# Nanobody variants against cell division protein ZapA

The target is cell division protein ZapA from Cyclobacteriaceae.

Target sequence: MDVFEILAELERREEQIEIKLKKILEANLNPFPGERIQKAKLLLKLIYEFKKHIQADEFIQAGMKLRDLEIEGLMILVEKSPSLK

Starting nanobody, numbered sequentially along the chain: EVQLVESGGGLVQPGGSLRLSCAASGFTFKYYAMSWVRQAPGKGLEWIGRITNDGRTFYNPSLKSLVTISRDNSKNTLYLQMNSLRAEDTATYYCARVIGASRFNPLDGITYWGQGTTVTVSS

The predicted pose of the binder on its target:
């Protein structure tokens, strides 16, 4: 995936994470799901930092953030060719 | 230097339509989500909506029926189409560059603001 495609996909994932986080907070779960909330916040922070590095033309550092996202379980699937669908 | 220059503001009658433009320079426009934000005289900032780098849009629910955001990445330009304008739509309209997106506070993640363009809706 090129930088344009990675940014578009991370924006989608960011939106999904924020929707889920809002639902968790509104549900008032018992016990309080602190670990899930902190994971969501970590993923959002890593996406933000990736975008900051792209803004600064720091592509190696951006790649490290993408690797950090993968370690935390957020995988960006690579598509080499356009979908035939 | 990053620059965001809004244009297209002016006087319009109630029920009228207006298209605002935002010319972007000093950064790779096609990599960034962009937002429109407005501020009515004496009021706080009101988020209008966001458009992703690949063109997906999200709107303030209270404004969704009045506005359409679009972009032309080949021209480094962001657009706001407004229809059925009312007196309460009188405001300064700002183009904004976004890095983060937050549905809890849609003004979070704005990293740069334009100078604004003023829209006056009056009989």
């Amino acid at each position: 995936m090129d930088v344009f495609e990675i940014l578009a996909e991370l924006e989608r994932r960011e939106e999904q994470i924020e929707i889920k986080l809002k639902k968790i907070l509104e549900a008032n779960l018992n016990p309080f799901p602190g670990e899930r909330i902190q994971k969501a916040k970590l993923l959002l922070k890593l996406i933000y930092e990736f975008k900051k590095h792209i803004q600064a033309d720091e592509f190696i550092q951006a790649g490290m953030k993408l690797r950090d996202l993968e370690i935390e379980g957020l995988m960006i699937l690579v598509e080499k060719s356009p979908s035939l669908k | 230097e990053v620059q965001l220059v809004e244009s297209g503001g002016g006087l319009v009658q109630p029920g009228g339509s207006l298209r605002l433009s935002c010319a972007a320079s000093g950064f790779t426009f096609k990599y960034y989500a962009m937002s429109w934000v407005r501020q009515a005289p004496g009021k706080g900032l009101e988020w209008i909506g966001r458009i992703t780098n690949d063109g997906r849009t999200f709107y303030n629910p209270s404004l969704k029926s009045l506005v359409t955001i679009s972009r032309d990445n080949s021209k480094n330009t962001l657009y706001l189409q407004m229809n059925s304008l009312r007196a309460e739509d009188t405001a300064t309209y700002y183009c904004a560059r976004v890095i983060g997106a937050s549905r809890f506070n849609p003004l979070d993640g704005i990293t740069y603001w334009g100078q604004g363009t003023t829209v006056t809706v009056s009989s």

All structures and binding outcomes here come from computed models, not measurements.

## 1. Leucine in place of Asp54

The change is leucine in place of Asp54, in the binder's CDR2 loop, and the predicted hold on the target is looser. Aspartate lies against target Phe4 and Ala8 and forms a salt bridge with target Arg12. The variant has no reliable pose, perhaps because leucine cannot pair with that charge. The starting design remains the parent sequence.

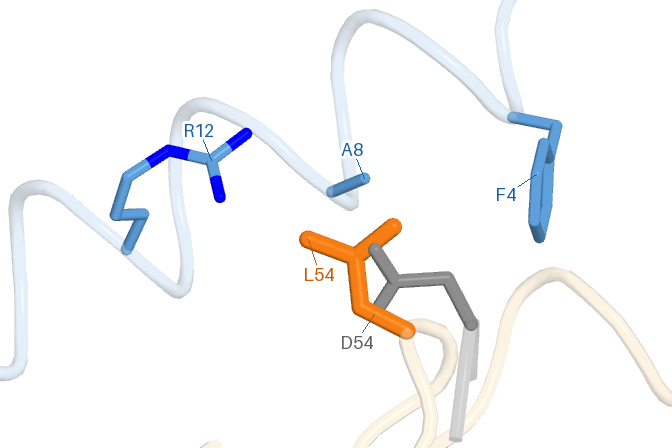
Leucine (orange) in place of Asp54 (gray), with target Phe4, Ala8 and Arg12 (blue). These views use one predicted model apiece and draw its polar contacts as dashes; the text counts only contacts that most of the models share.

## 2. Aspartate in place of Thr111

The variant with aspartate in place of Thr111, in CDR3, is predicted to bind far more tightly than the parent sequence. Threonine has no consistent contact, whereas aspartate grazes target Gln55, and binder Ala101 now meets target Glu18. A carboxylate can accept a hydrogen bond from glutamine, but such light contacts hardly explain so large a gain. The change is carried forward.

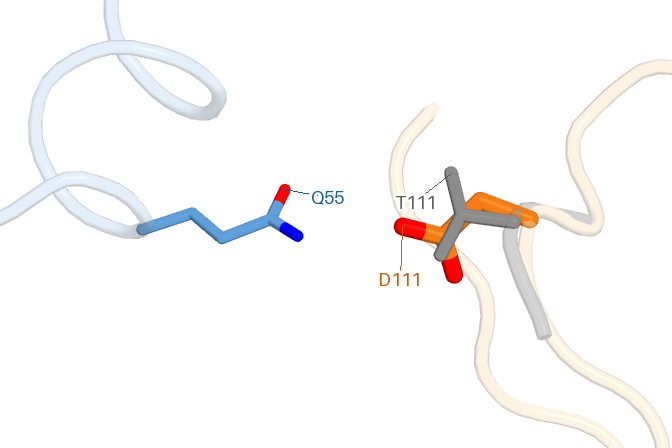
Aspartate in place of Thr111, with target Gln55.

## 3. Methionine in place of Tyr31

Methionine in place of Tyr31, in CDR1, greatly weakens predicted binding. Tyrosine covers a hydrophobic patch formed by target Val3, Phe4, Leu7 and Ile54, and the variant cannot be placed with confidence. Although methionine is nonpolar, its thin, flexible chain probably cannot stand in for a broad ring.

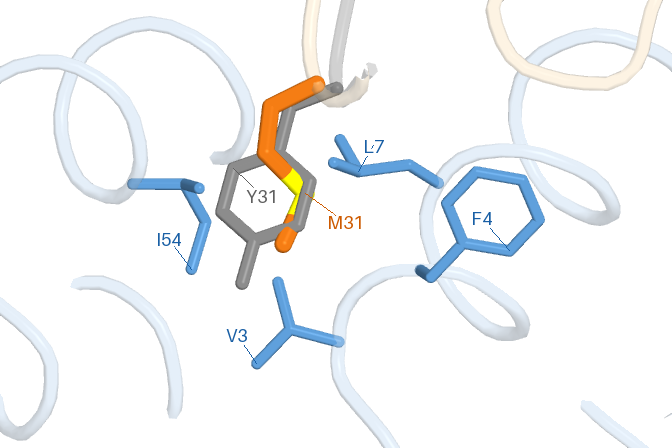
Methionine in place of Tyr31, with target Val3, Phe4, Leu7 and Ile54.

## 4. Aspartate in place of Phe104

With aspartate in place of Phe104, in CDR3, the modelled hold is looser. Phenylalanine rests against target Glu18, Leu21, Lys22 and Leu25. Aspartate finds no lasting partner, and binder Ala101 loses its contact with target Glu18. The leucines and the carbon stretches of the charged residues appear to suit a ring better than a short acid.

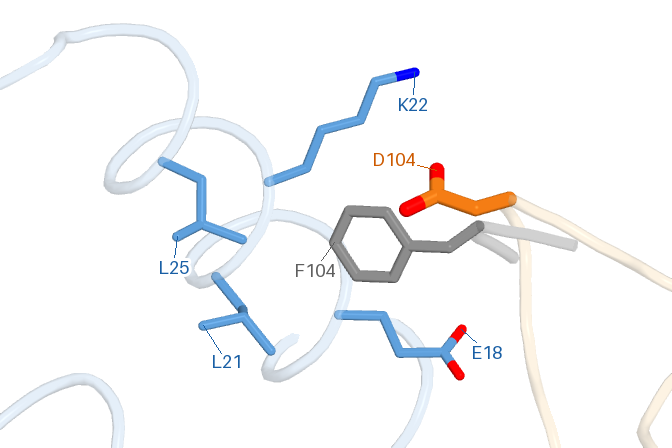
Aspartate in place of Phe104, with target Glu18, Leu21, Lys22 and Leu25.

## 5. Glutamate in place of Ile99

The variant with glutamate in place of Ile99, in CDR3, is expected to bind far less tightly than the parent sequence. Isoleucine nestles against target Tyr48, Lys51 and Lys52, and its backbone hydrogen-bonds to Lys51. Glutamate yields no dependable complex, which suggests that nonpolar packing matters more here than matching the lysines' charge.

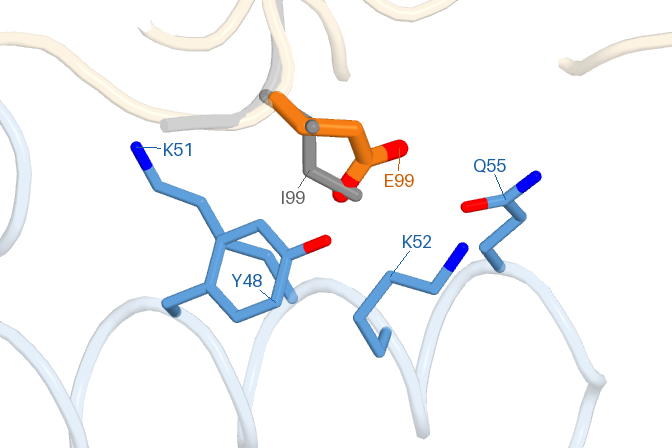
Glutamate in place of Ile99, laid onto the parent's pose, with target Tyr48, Lys51, Lys52 and Gln55.

## 6. Threonine in place of Arg97

Threonine in place of Arg97, in CDR3, sharply weakens computed binding. Arginine only brushes target Gln55, yet without it the binder's placement becomes uncertain. The contacts do not explain this; arginine may support the loop's shape.

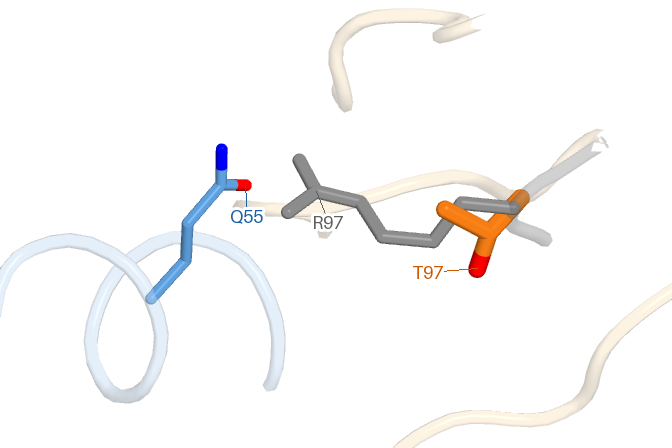
Threonine in place of Arg97, laid onto the parent's pose, with target Gln55.

## 7. Phenylalanine in place of Asn53

The change is phenylalanine in place of Asn53, in CDR2, and the predicted hold is much looser. Asparagine touches target Phe4 and Ala8 and hydrogen-bonds to the Phe4 backbone. No convincing pose emerges with phenylalanine, whose ring may be too bulky so close to the target helix.

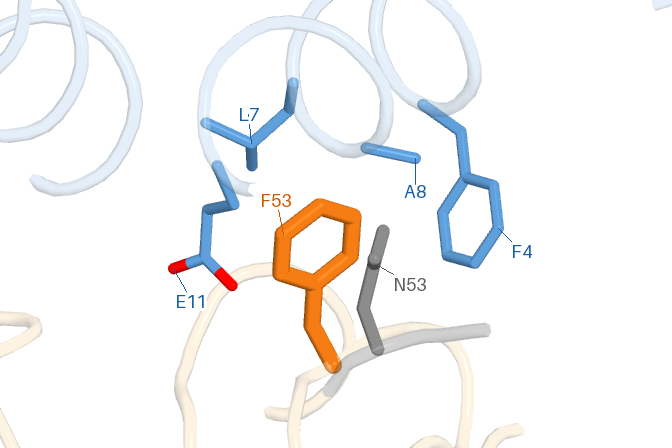
Phenylalanine in place of Asn53, with target Phe4, Leu7, Ala8 and Glu11.

## 8. Tyrosine in place of Arg56

With tyrosine in place of Arg56, in CDR2, the complex is predicted to be far less tight than the parent's. Arginine lies against target Arg12, despite their like charges, and forms a salt bridge with target Glu15. The variant has no settled position, plausibly because a neutral ring cannot replace that bridge.

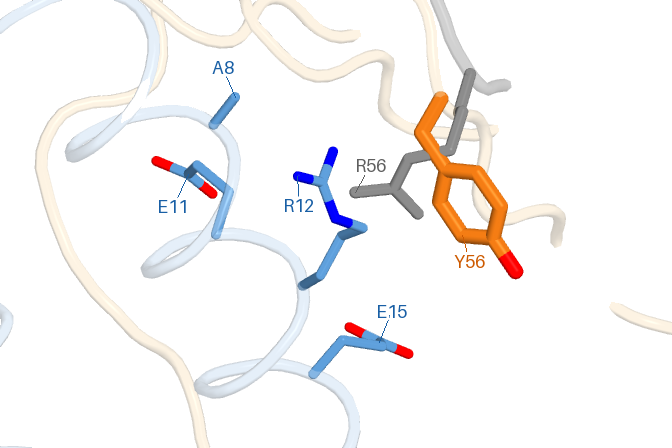
Tyrosine in place of Arg56, with target Ala8, Glu11, Arg12 and Glu15.

## 9. Leucine in place of Arg56

Leucine in place of Arg56 greatly weakens modelled binding. It removes the like charge beside target Arg12 but also the bridge to target Glu15, and no reliable pose remains. Both neutral replacements suggest that arginine's attraction outweighs its repulsion.

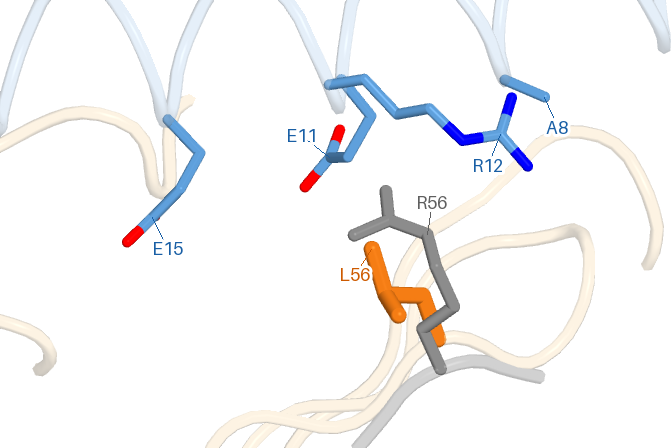
Leucine in place of Arg56, with target Ala8, Glu11, Arg12 and Glu15.

## 10. Methionine in place of Asp54

With methionine in place of Asp54, the computed hold is far looser. Aspartate contacts target Phe4 and Ala8 and pairs with target Arg12, whereas methionine leaves the docking uncertain. As with leucine at this position, extra nonpolar surface seems a poor exchange for a salt bridge.

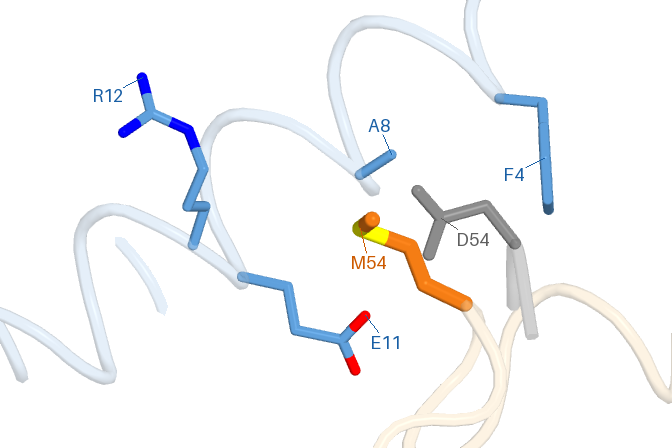
Methionine in place of Asp54, with target Phe4, Ala8, Glu11 and Arg12.

## 11. Tyrosine in place of Thr52

The variant with tyrosine in place of Thr52, in CDR2, is predicted to bind much less tightly than the parent sequence. The small threonine sits against target Glu11. Tyrosine gives no trustworthy pose, possibly because there is too little room for its ring.

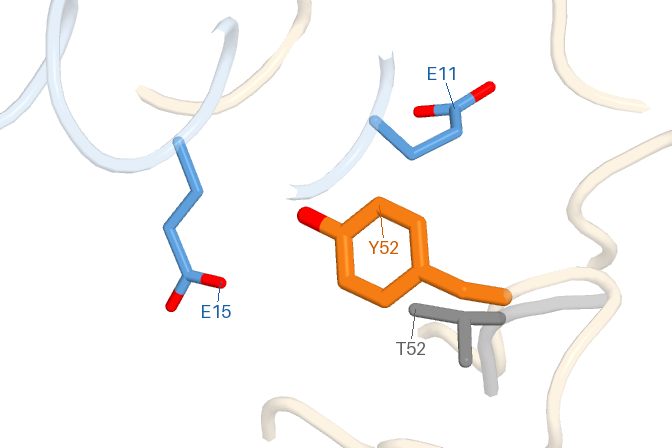
Tyrosine in place of Thr52, with target Glu11 and Glu15.

## 12. Methionine in place of Lys30

Methionine in place of Lys30, in CDR1, leaves predicted binding about as it is. Both side chains lean on target Phe4, so the contact probably depends on a nonpolar stretch of chain more than on charge. The parent sequence keeps lysine.

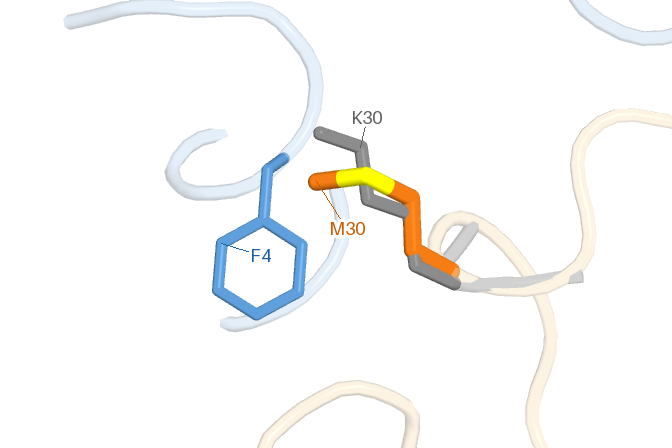
Methionine in place of Lys30, with target Phe4.

## 13. Proline in place of Gly100

The change is proline in place of Gly100, in CDR3, and the expected hold is far looser. Glycine only skims target Glu14 and Tyr48, which does little to explain why the variant lacks a credible pose. Proline's ring may forbid a backbone shape that the loop needs.

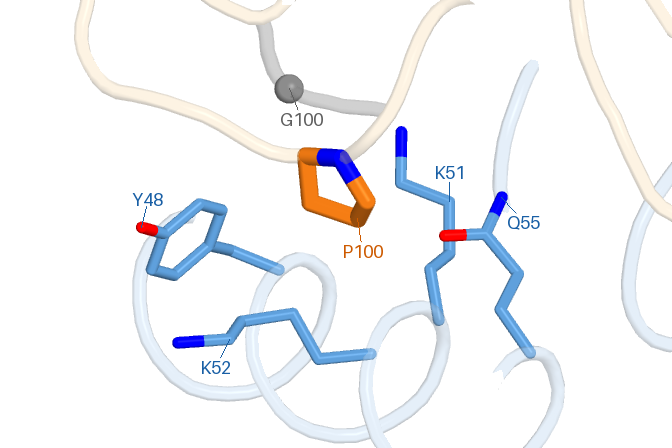
Proline in place of Gly100, with target Tyr48, Lys51, Lys52 and Gln55.

## 14. Isoleucine in place of Asn53

The variant with isoleucine in place of Asn53 is predicted to bind more tightly than the parent sequence. It gives up the hydrogen bond to target Phe4, but extends its packing from Phe4 and Ala8 to target Leu7 and Glu11, and its backbone hydrogen-bonds to Glu11. A compact hydrophobic side chain apparently fits where phenylalanine does not.

Elsewhere, binder Tyr31 trades its contact with target Phe4 for a backbone hydrogen bond to target Gln55, and binder Asp54 nears the like charge of target Glu11. Binder Ile99 loses its contact with target Tyr48 and its hydrogen bond to target Lys51. The change is carried forward.

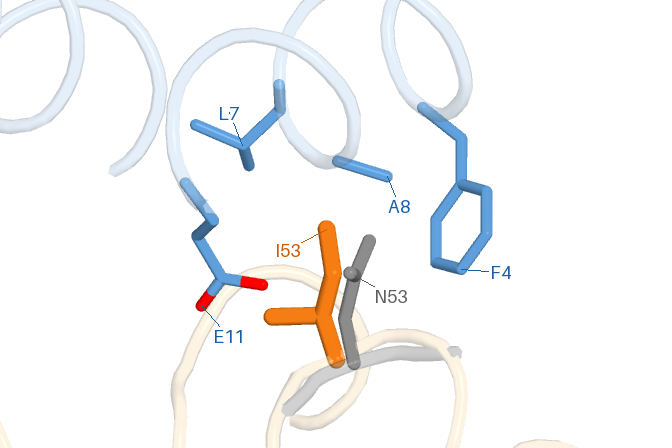
Isoleucine in place of Asn53, with target Phe4, Leu7, Ala8 and Glu11.

## 15. Threonine in place of Ala101

Threonine in place of Ala101, in CDR3, leaves computed binding essentially unchanged. Either residue rests on target Glu14, and the added hydroxyl appears to find no new partner. The parent sequence keeps alanine.

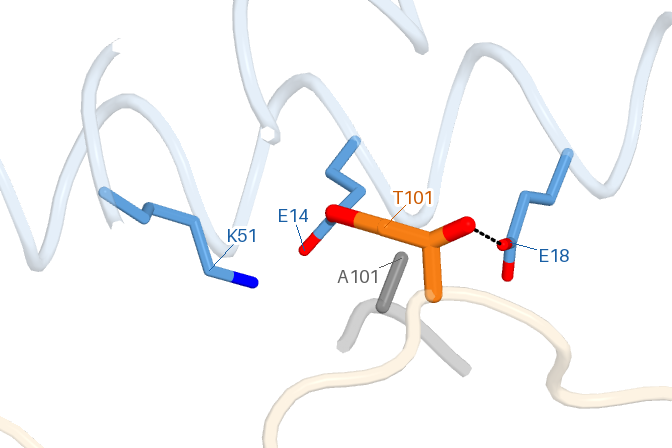
Threonine in place of Ala101, with target Glu14, Glu18 and Lys51.

## 16. Asparagine in place of Tyr32

With asparagine in place of Tyr32, in CDR1, the predicted hold is tighter. Tyrosine presses against target Gln55, which asparagine scarcely reaches. Binder Tyr31 returns to target Phe4 and gives up its hydrogen bond to Gln55, while binder Ile99 recovers target Tyr48 and the hydrogen bond to target Lys51. Binder Asp54 and Arg56 lose their packing against target Ala8 and Arg12, respectively.

The gain may be indirect, with the smaller side chain letting Tyr31 and Ile99 settle onto their nonpolar patches. The change is carried forward.

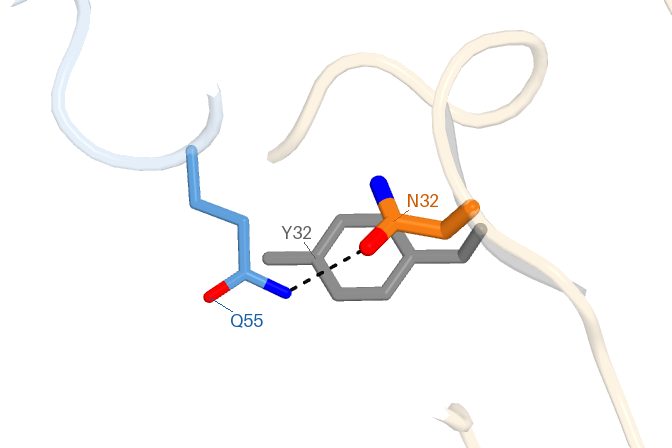
Asparagine in place of Tyr32, with target Gln55.

## 17. Asparagine in place of Tyr31

The variant with asparagine in place of Tyr31 is expected to bind far less tightly than the parent sequence. Of target Val3, Phe4, Leu7 and Ile54, asparagine reaches only Leu7. Binder Asp54 also loses target Phe4, although binder Ala101 gains target Glu18. Together with the methionine variant at position 31, this suggests that the patch needs a large, flat side chain.

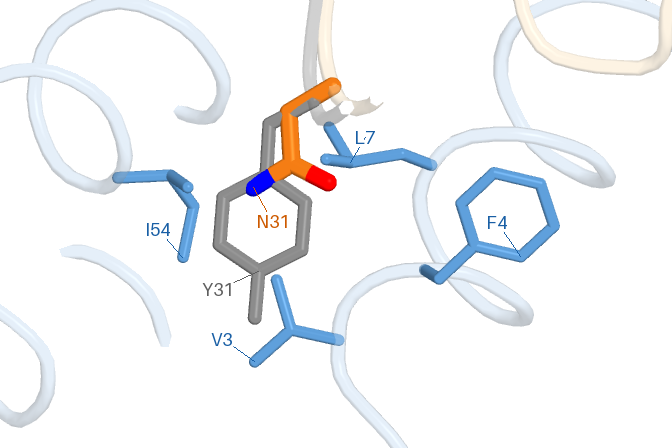
Asparagine in place of Tyr31, with target Val3, Phe4, Leu7 and Ile54.

## The resulting design

The best design has aspartate in place of Thr111, isoleucine in place of Asn53 and asparagine in place of Tyr32. It is predicted to bind far more tightly than the start, and its interface is modelled with confidence.

Final sequence: EVQLVESGGGLVQPGGSLRLSCAASGFTFKYNAMSWVRQAPGKGLEWIGRITIDGRTFYNPSLKSLVTISRDNSKNTLYLQMNSLRAEDTATYYCARVIGASRFNPLDGIDYWGQGTTVTVSS

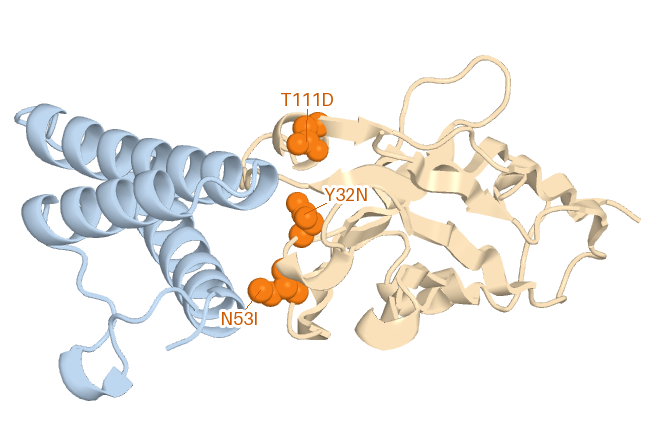
The final complex, with the target pale blue, the binder pale orange, and binder Asn32, Ile53 and Asp111 as orange spheres.

## What ZapA wants from a binder

The predictions favor nonpolar cover for three patches on the target's helices. An aromatic ring at binder position 31 and a compact hydrophobic residue at 53 cover the area around target Phe4 and Leu7. Binder Ile99 lies against target Tyr48, Lys51 and Lys52, and binder Phe104 against target Lys22 and Leu25.

They also favor complementary charges in CDR2: an acid at 54 for target Arg12 and arginine at 56 for target Glu15. Near target Gln55, they prefer asparagine to tyrosine at binder position 32, along with aspartate at 111, which hydrogen-bonds to that glutamine in the final model.

Binder positions 30 and 101 each tolerate the one alternative tried. The changes to avoid, on these predictions, are aromatic rings at 52 or 53, acids at 99 or 104, neutral residues at 54 or 56, loss of the ring at 31, threonine at 97 and proline at 100.